The target is a PPC domain-containing DNA-binding protein from an unclassified Chryseobacterium; the sequence shown may be only one domain of it.

Target sequence: MNLQFFTGNLWYAQKIENTYIVSVNEEENILRGLSDFLKTQEIKSGKISGIGYLSEVVIRYFDPASQKQVDHILNGLVELSEISGNISEINGKPMLYLRINLNIDGYTTLTGQLLDAKVCGKAEFFVHPPEGSIINFKNKILNVNMNNWSCS

The binder is an antibody Fv, a heavy and a light variable domain, numbered sequentially along each chain.

Starting design: VH: QVQLQQSGAELAKPGASVNLSCKASGYTFTDSYMHWVKQRPGQGLEWIGYINPEFDYASYNQQFKDKATLTADKSSSTAYMQLSRLTYEDSSVYYCARDKGEKGSPLGDMDVWGTGTTVTVSS VL: DVLMTQIPLSLPVSLGDQASISCRSSQNLSSSNSEIYVEWYLQKPGQSPKLLIYKVSNRASGVPDRFSGSGSGTDFTLKISRVEAEDLGVYYCFQTNHLPLTFGSGTKLEIK

Co-folded model of the target and the binder:
Amino acid sequence: MNLQFFTGNLWYAQKIENTYIVSVNEEENILRGLSDFLKTQEIKSGKISGIGYLSEVVIRYFDPASQKQVDHILNGLVELSEISGNISEINGKPMLYLRINLNIDGYTTLTGQLLDAKVCGKAEFFVHPPEGSIINFKNKILNVNMNNWSCS
Amino acid sequence: QVQLQQSGAELAKPGASVNLSCKASGYTFTDSYMHWVKQRPGQGLEWIGYINPEFDYASYNQQFKDKATLTADKSSSTAYMQLSRLTYEDSSVYYCARDKGEKGSPLGDMDVWGTGTTVTVSS
Amino acid sequence: DVLMTQIPLSLPVSLGDQASISCRSSQNLSSSNSEIYVEWYLQKPGQSPKLLIYKVSNRASGVPDRFSGSGSGTDFTLKISRVEAEDLGVYYCFQTNHLPLTFGSGTKLEIK
């Protein structure tokens, strides 16, 4: 088993084969910590998943009652039961798109897009960079961003 | 010295669009959120929304979601607000303000403000 | 949306007087945690707003001791112990507990 260890100002990580286990430091911003890790390891695409405890969460979800996208702040401690998402490159910039499931009171979950959060205790992430020639999709698909989705 | 320098006054016709800019200096642009605030002549302040310039996402007051579009350019340390489909009700002074953030909340502590940009919508 | 109601809308004073400005939120701001994020801003004539108080009672950098903030639940107060000429203008409360963020309607502090 090939173990490599890495540290940054906002995080520390282990690499096992082609997979990183990243811990963002307590009290640090999740997006900043993960983005600094990605920059330091030169990771521009891939998948990310994780668990932990957060605070100062800003989450965006569709509210069926109002039929609108709404943004919500959760300032106190919340448990992150799942986070998952994609790392992509748009206009030369890495972008994180993360979706989360939060436990509110044991019976209620809030699911949506993570816009911001801070580590409260521990937060750990599995980062999977791609293998092979993923760049070929960018060359073939004339950068058909979100319009590439088909709903029939 | 931390400063927010806003673009000059705008005169526009109903139905048009305008782009307002807010150039930051004296701090690392991506370390803070940028808020936009509207003030009609002789009236109070209305919060429009904020942008996170590091990750280029914005959150809006729903009253402005179809009116305002917030963007940021890291290379020029400049935040932008586009106002679309202008009406006479959009005539106002528009401020940008830096969010320094307080522990326990991701938002707040707007400790530095721009000087404001006056937008006048007339025929 | 959280409505922030300020009283009074206009507060005439003499220099040296104590002034007190009230702000009431339409709902309890701490319903999901124990922290309340209410701020106070001063806008002098012809100027941009300036932060005075954050997190209910903390003075921003460079703000004189004569300004103090307090409150809990839905009721918040800004006090000025001895009004000076530089204190004249419009005061706004502002809450950041809930999106959208909302300002109070303003209280104009002016000379009698």

No experiment stands behind anything below: the structures and the outcomes alike are computed predictions. "The template" means the best design so far, and every variant is built from it and compared with it.

How does the starting design sit? The heavy chain does most of the work. In its first loop, CDR-H1, Asp31 forms a salt bridge with target Arg32, and Tyr33 hydrogen-bonds to target Asp116. In CDR-H2, Glu54 also pairs with Arg32, Phe55 lies against Leu31, Arg32 and Ser35, Tyr57 meets Leu115, and Ser59 hydrogen-bonds to Asp71. The backbone of Ala58 bonds to Arg60. In CDR-H3, Pro106 rests on Glu56, Val58 and Ile73, while the backbone of Gly104 bonds to Glu56. The light chain adds Tyr37 (CDR-L1) against Asn75 and Leu99 (CDR-L3) against Asp71 and Ile73.

## Heavy S59W and P106K

Q: What do S59W in CDR-H2 and P106K in CDR-H3 do to the strength of the complex?

A: They are predicted to weaken it greatly, so the template stays. Ser59 gives up its hydrogen bond to target Asp71, and Pro106 its contact with Glu56, Val58 and Ile73. The model finds no reliable placement for the variant, so no new contacts can be read. Lysine's charge probably sits poorly beside Val58 and Ile73, but the two substitutions cannot be separated.

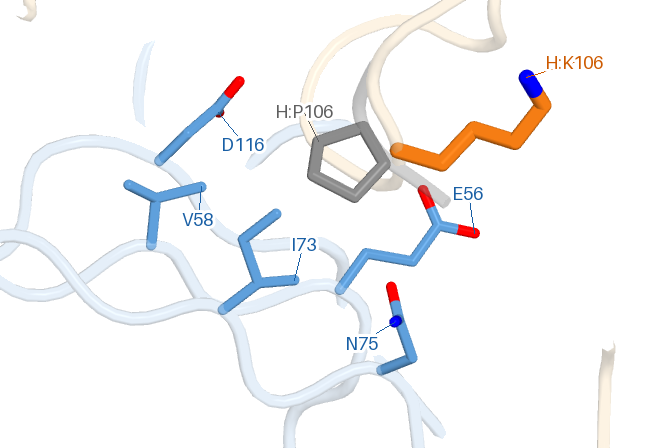
Close-up of heavy P106K laid onto the earlier design's pose, with the old side chain gray, the new one orange, and target Glu56, Val58, Ile73, Asn75 and Asp116 blue. Each close-up shows one of several predicted models, with close polar atoms joined by dashes; the discussion ignores those that don't recur across predictions.

## Heavy S59D and light L99I

Q: Is the variant with heavy S59D and light L99I, in CDR-H2 and CDR-L3, a stronger or weaker binder than the template?

A: Weaker, by a large predicted margin; the template is kept. Both residues meet target Asp71 in the template, Ser59 by a hydrogen bond and Leu99 by packing that also covers Ile73. The variant's pose is too uncertain to show what replaces this. A likely problem is the negative charge that S59D brings towards Asp71, though L99I may contribute.

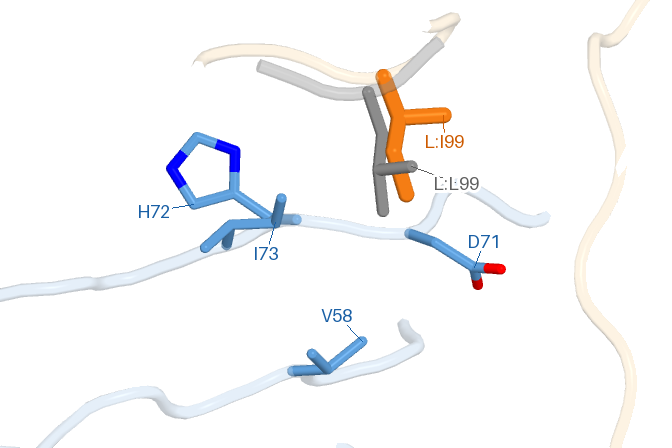
Close-up of light L99I laid onto the earlier design's pose, with target Val58, Asp71, His72 and Ile73.

## Heavy F55H and G104H

Q: Tell me whether F55H in CDR-H2 and G104H in CDR-H3 leave the binder binding the target better or worse than the template.

A: Much worse, according to the prediction, and the template does not change. Phe55 covers target Leu31, Arg32 and Ser35, while Gly104 uses its backbone to bond with Glu56. Neither contact can be traced in the variant, whose position is unresolved. Histidine is more polar than phenylalanine, which may suit the Leu31 patch less well; the share owed to G104H is unknown.

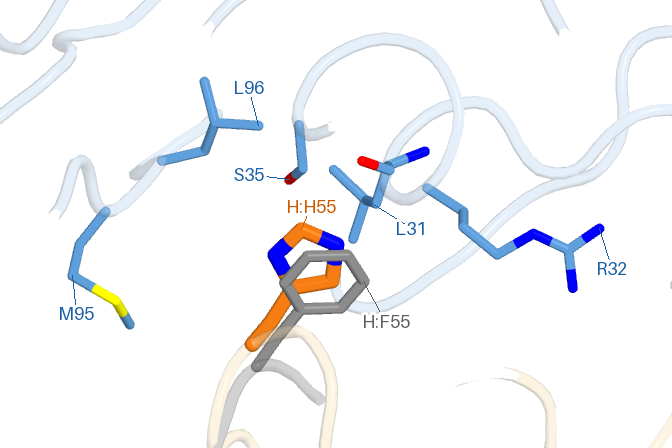
Close-up of heavy F55H, with target Leu31, Arg32, Ser35, Met95 and Leu96.

## Heavy F55V and L107T, light N97L

Q: May I ask you to tell me whether the variant with heavy F55V and L107T and light N97L binds the target less or more avidly than the template?

A: Far less avidly, by prediction, so nothing is carried forward. Phe55 is the main contact here, lying on target Leu31, Arg32 and Ser35. Leu107 in CDR-H3 only grazes Ile73, and Asn97 in CDR-L3 only grazes Ile73 and Asn75. The new pose is not trustworthy enough to compare. Valine is greasy but smaller than phenylalanine and has no ring, so it perhaps covers too little.

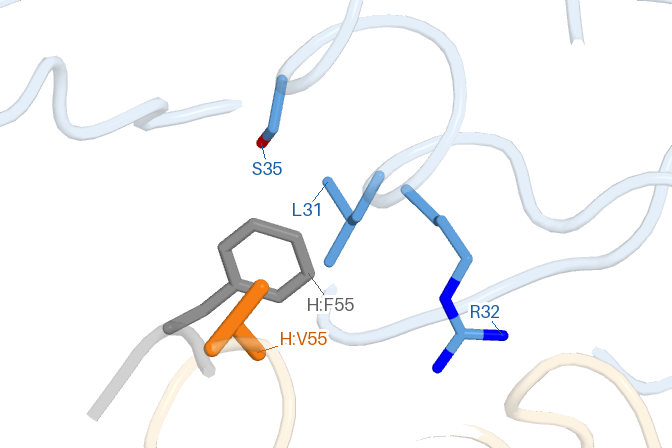
Close-up of heavy F55V, with target Leu31, Arg32 and Ser35.

## Heavy E54M and S59Y

Q: What do E54M and S59Y, both in CDR-H2, do to the strength of the complex?

A: They weaken it severely in the prediction, and the template stands. Glu54 has a salt bridge with target Arg32 and also packs on it; Ser59 hydrogen-bonds to Asp71. With no settled pose, the fate of these contacts is unclear. Methionine has no charge to offer Arg32, a plausible part of the loss, but S59Y changes at the same time.

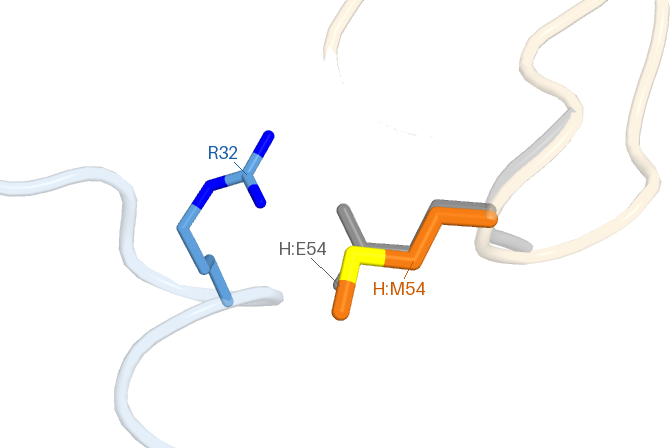
Close-up of heavy E54M laid onto the earlier design's pose, with target Arg32.

## Heavy P106Y, light H98Q and L99N

Q: Is the variant with heavy P106Y and light H98Q and L99N, all in the third loops, a stronger or weaker binder than the template?

A: Weaker, with a large predicted drop; the template remains. Pro106 and Leu99 both pack on target Ile73, Pro106 also reaching Glu56 and Val58 and Leu99 reaching Asp71. His98 makes only slight contact with Ile73. The model cannot place the variant securely. Polar asparagine is probably a poor stand-in for leucine against Ile73, though no single substitution can be blamed.

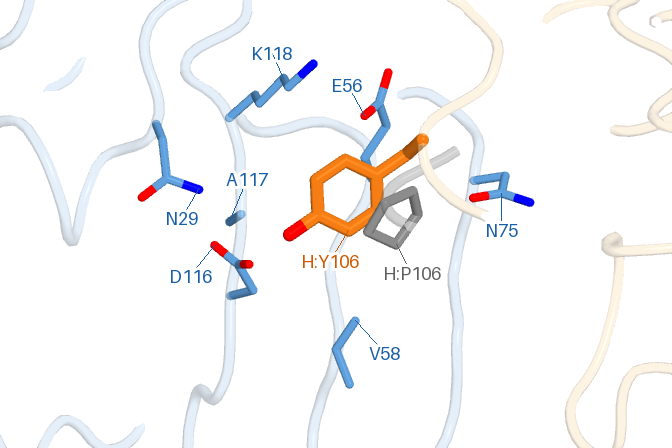
Close-up of heavy P106Y, with target Asn29, Glu56, Val58, Asn75, Asp116, Ala117 and Lys118.

## Heavy Y57T and light L99Y

Q: Tell me whether heavy Y57T in CDR-H2 and light L99Y in CDR-L3 leave the binder binding the target better or worse than the template.

A: Worse, and by a wide predicted margin, so the template holds. Tyr57 packs on target Leu115, and its side chain hydrogen-bonds to that residue's backbone. Leu99 packs on Asp71 and Ile73. The variant has no dependable pose from which to read replacements. Threonine is much smaller than tyrosine and may leave Leu115 poorly covered; L99Y could matter just as much.

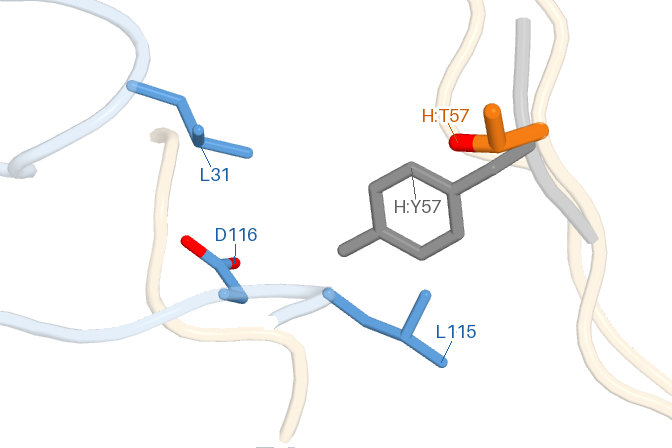
Close-up of heavy Y57T laid onto the earlier design's pose, with target Leu31, Leu115 and Asp116.

## Heavy S59P and light T96S

Q: May I ask you to tell me whether the variant with heavy S59P and light T96S binds the target less or more avidly than the template?

A: Much less avidly, as modelled; the template is unchanged. Ser59 in CDR-H2 hydrogen-bonds to target Asp71, whereas Thr96 in CDR-L3 has only a passing contact with Ile73. The predicted placement is again unreliable. Proline lacks serine's hydroxyl, so losing the bond to Asp71 is a reasonable suspicion, not a demonstrated cause.

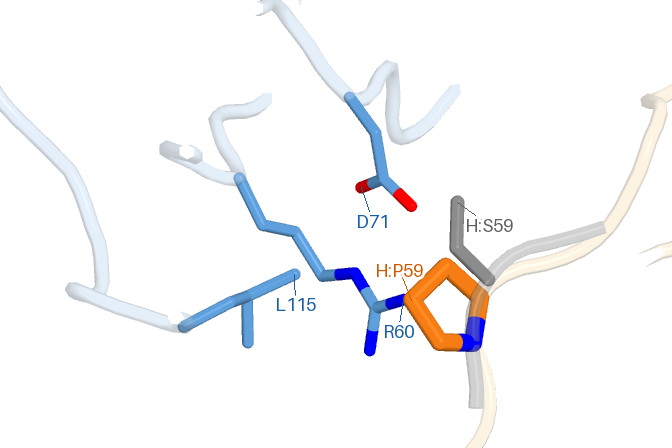
Close-up of heavy S59P laid onto the earlier design's pose, with target Arg60, Asp71 and Leu115.

## Heavy Y33E and S59M

Q: What do Y33E in CDR-H1 and S59M in CDR-H2 do to the strength of the complex?

A: They are expected to weaken it by a large amount, and the template is retained. Tyr33 and Ser59 each hydrogen-bond to an acidic target residue, Asp116 and Asp71 respectively. The variant's own contacts cannot be established. Glutamate near Asp116 would set two negative charges close together, which probably hurts, but S59M is not tested separately here.

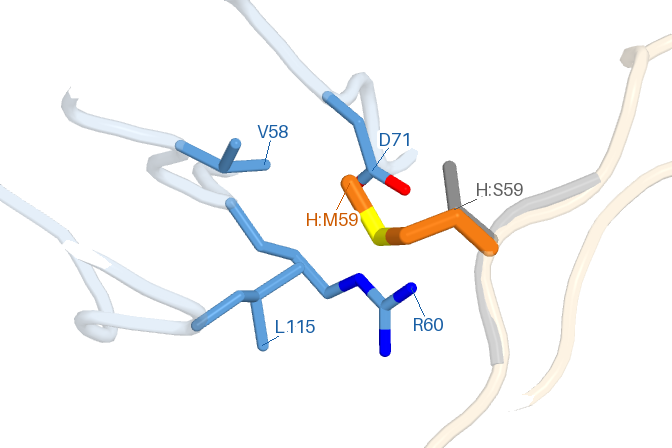
Close-up of heavy S59M laid onto the earlier design's pose, with target Val58, Arg60, Asp71 and Leu115.

## Heavy F55Y and A58N

Q: Is the variant with F55Y and A58N, both in CDR-H2, a stronger or weaker binder than the template?

A: Weaker, by a plain predicted margin, so the template stays. This time the pose is readable. Tyr55 still packs on target Leu31 and Arg32 and adds a hydrogen bond to Arg32's backbone, but loses Ser35. Asn58 keeps the backbone bond to Arg60. Elsewhere, Asn52 gains Asp116 and Lys103 gains Glu28, while Gln62 loses its bond to Gln69 and Pro106 its packing on Glu56. With gains and losses mixed, the contacts do not explain the result.

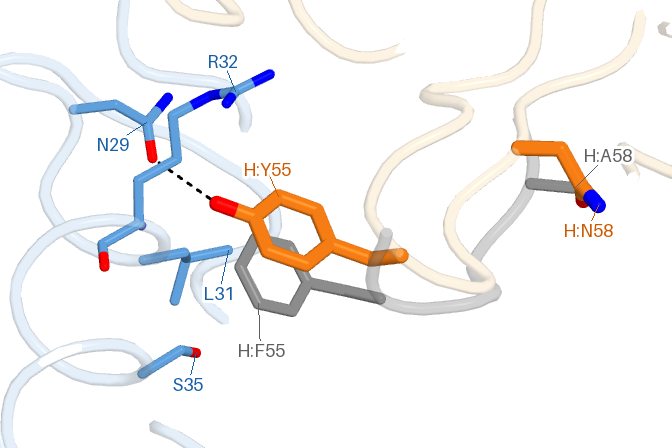
Close-up of heavy F55Y and A58N, with target Asn29, Leu31, Arg32 and Ser35.

## Heavy D31Q and P106Y

Q: Tell me whether D31Q in CDR-H1 and P106Y in CDR-H3 leave the binder binding the target better or worse than the template.

A: Neither; predicted binding is about equal, and the template is kept. Asp31's salt bridge with target Arg32 shrinks to a light touch from Gln31. Tyr106 keeps only a faint contact with Glu56, where Pro106 also covered Val58 and Ile73, and Gly104's backbone bond to Glu56 goes too. These losses would suggest a decline, so the contacts leave the tie unexplained.

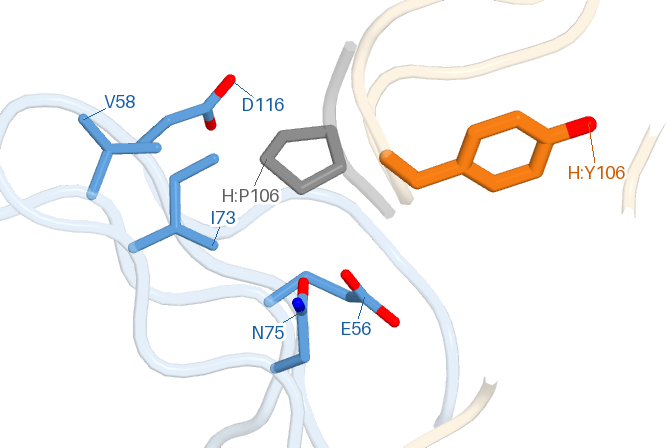
Close-up of heavy P106Y, with target Glu56, Val58, Ile73, Asn75 and Asp116.

## Light S34R and Y37R

Q: May I ask you to tell me whether the variant with S34R and Y37R, both in light CDR-L1, binds the target less or more avidly than the template?

A: More avidly, by a plain predicted margin, and it becomes the new template. Ser34 has no lasting contact, but Arg34 packs on target Gly76. Tyr37 packs on Asn75; Arg37 instead forms a salt bridge with Glu56. On the heavy chain, Lys103 also pairs with Glu28, while Gly104 loses its bond to Glu56. The added positive charge probably suits the acidic Glu56, though the two arginines are not separated.

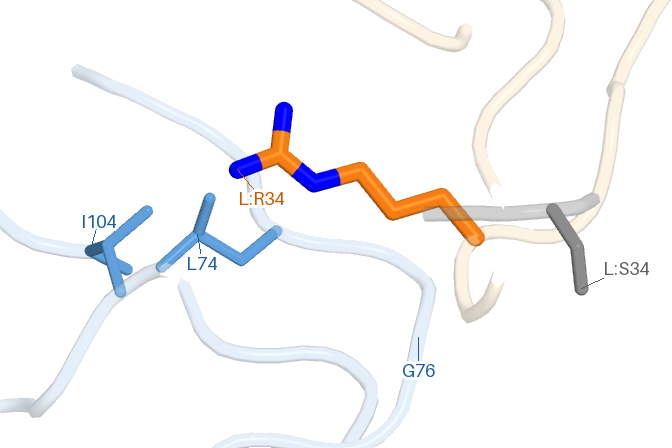
Close-up of light S34R with the old binder laid onto the new pose, and target Leu74, Gly76 and Ile104.

## Heavy G104Q and S105Q

Q: What do G104Q and S105Q, neighbors in CDR-H3, do to the strength of the complex?

A: Nothing notable is predicted, and the template with the two arginines stays. Gly104 and Ser105 make only loose contacts in it. Gln104 now packs on target Arg32 and Gln105 on Lys118. In exchange, the backbone bonds from heavy Asp31 to Arg32 and between light Asn33 and Leu77 disappear, as does Pro106's packing on Asp116. Gains and losses may roughly cancel.

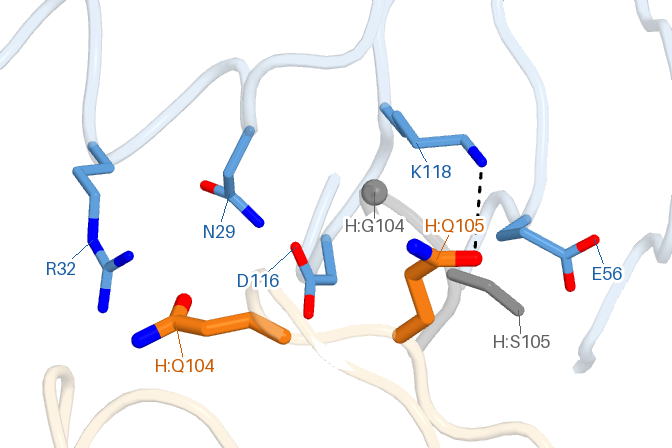
Close-up of heavy G104Q and S105Q with the old binder laid onto the new pose, and target Asn29, Arg32, Glu56, Asp116 and Lys118.

## Heavy P106V and light T96I

Q: Is the variant with heavy P106V and light T96I, in CDR-H3 and CDR-L3, a stronger or weaker binder than the template?

A: Stronger, by a large predicted margin; both substitutions enter the template. Pro106 packs on target Glu56 and Asp116. Val106 keeps both, adds Ala117, and gains a backbone hydrogen bond to Glu56. Thr96 has only glancing contacts, while Ile96 makes a backbone bond to Asn75. Arg37's salt bridge with Glu56 is lost, yet the prediction still improves. Valine's small, greasy side chain may fit beside Ala117, but T96I shares any credit.

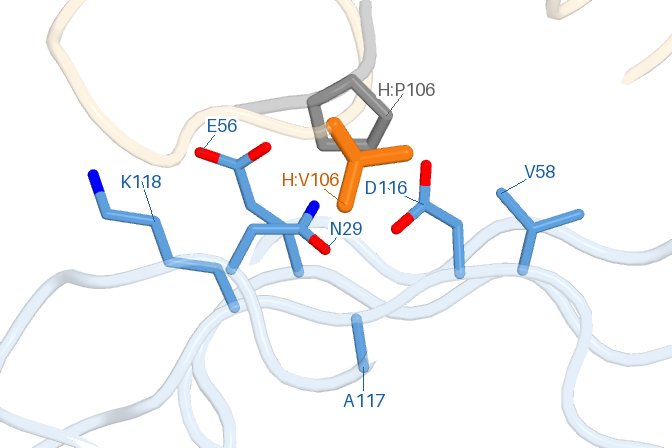
Close-up of heavy P106V, with target Asn29, Glu56, Val58, Asp116, Ala117 and Lys118.

## Heavy Y33N, light S31Y and E35K

Q: Tell me whether heavy Y33N in CDR-H1 and light S31Y and E35K in CDR-L1 leave the binder binding the target better or worse than the template.

A: Better, by a plain predicted margin, and all three carry forward. Asn33 loses Tyr33's hydrogen bond to target Asp116, but heavy Tyr57 now bonds to and packs on that residue. Tyr31 lies only lightly against Asp105. Lys35 keeps the backbone pairing with Asn75 that Glu35 had, and also packs on Asn75 and Gly76. That extra coverage may help, but the gain belongs to the trio.

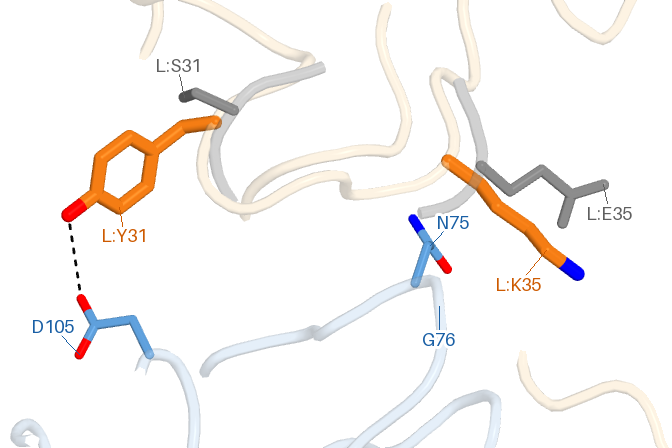
Close-up of light E35K and S31Y, with target Asn75, Gly76 and Asp105.

## Heavy F55A, S59D and V106M

Q: May I ask you to tell me whether the variant with heavy F55A, S59D and V106M binds the target less or more avidly than the template?

A: Far less avidly, by prediction, so the template is unchanged. Ala55 still touches target Leu31 but no longer packs on Arg32. Asp59 forms a salt bridge with Arg60, yet sits close to the like-charged Asp71. Met106 keeps all of Val106's contacts and adds Val57. Asp31's salt bridge with Arg32 and Tyr57's contacts with Asp116 also vanish. The crowding of negative charge at Asp71 is one likely cost, inseparable from the other changes.

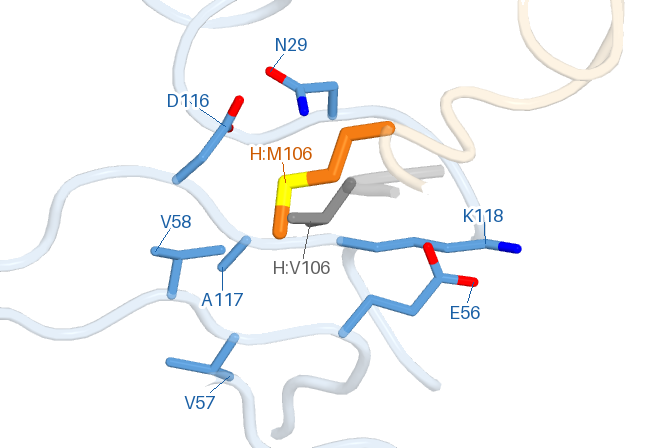
Close-up of heavy V106M, with target Asn29, Glu56, Val57, Val58, Asp116, Ala117 and Lys118.

## The overall best

The template that comes through is the overall best, with a large predicted gain over the starting design. It carries heavy Y33N and P106V and light S31Y, S34R, E35K, Y37R and T96I.

Final design: VH: QVQLQQSGAELAKPGASVNLSCKASGYTFTDSNMHWVKQRPGQGLEWIGYINPEFDYASYNQQFKDKATLTADKSSSTAYMQLSRLTYEDSSVYYCARDKGEKGSVLGDMDVWGTGTTVTVSS VL: DVLMTQIPLSLPVSLGDQASISCRSSQNLSYSNRKIRVEWYLQKPGQSPKLLIYKVSNRASGVPDRFSGSGSGTDFTLKISRVEAEDLGVYYCFQINHLPLTFGSGTKLEIK

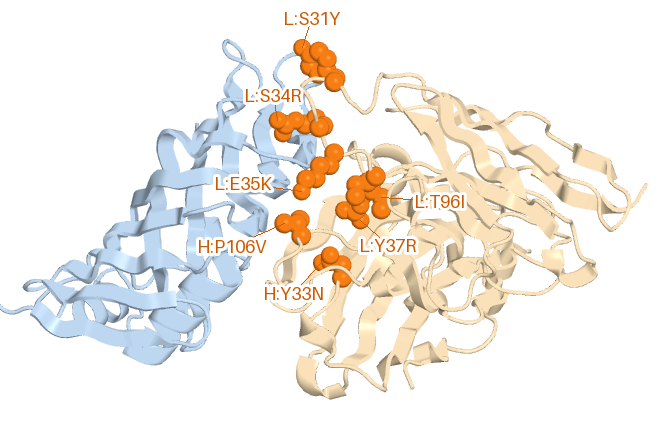
The whole final complex, target pale blue and binder pale orange, with the side chains that differ from the start as orange spheres.

## What this target wants from a binder

Q: Which positions carry the interface, and what does each need?

A: The predictions favor keeping most of heavy CDR-H2. Position 59 favors serine, small and able to hydrogen-bond to target Asp71; tryptophan, aspartate, tyrosine, proline and methionine all appear in much weaker variants. Position 55 favors phenylalanine over Leu31 and Arg32, since histidine, valine, alanine and, less severely, tyrosine all accompany losses. Tyr57 against Leu115 and Asp116, and acidic Glu54 near Arg32, also look worth keeping, on thinner evidence.

At heavy 106, valine does best, though it arrives with T96I; lysine and methionine occur only in much weaker variants, and tyrosine gives one large loss and one tie. On the light chain, leucine at 99 is favored against Asp71 and Ile73, and lysine at 35 and arginine at 34 add reach around Asn75, Gly76 and Leu77.

Q: What is best avoided?

A: The predictions advise against new negative charge facing Asp71 or Asp116, and against trading away the greasy cover on Leu31. Because the substitutions always come in groups, each lesson is a lean, not a proof.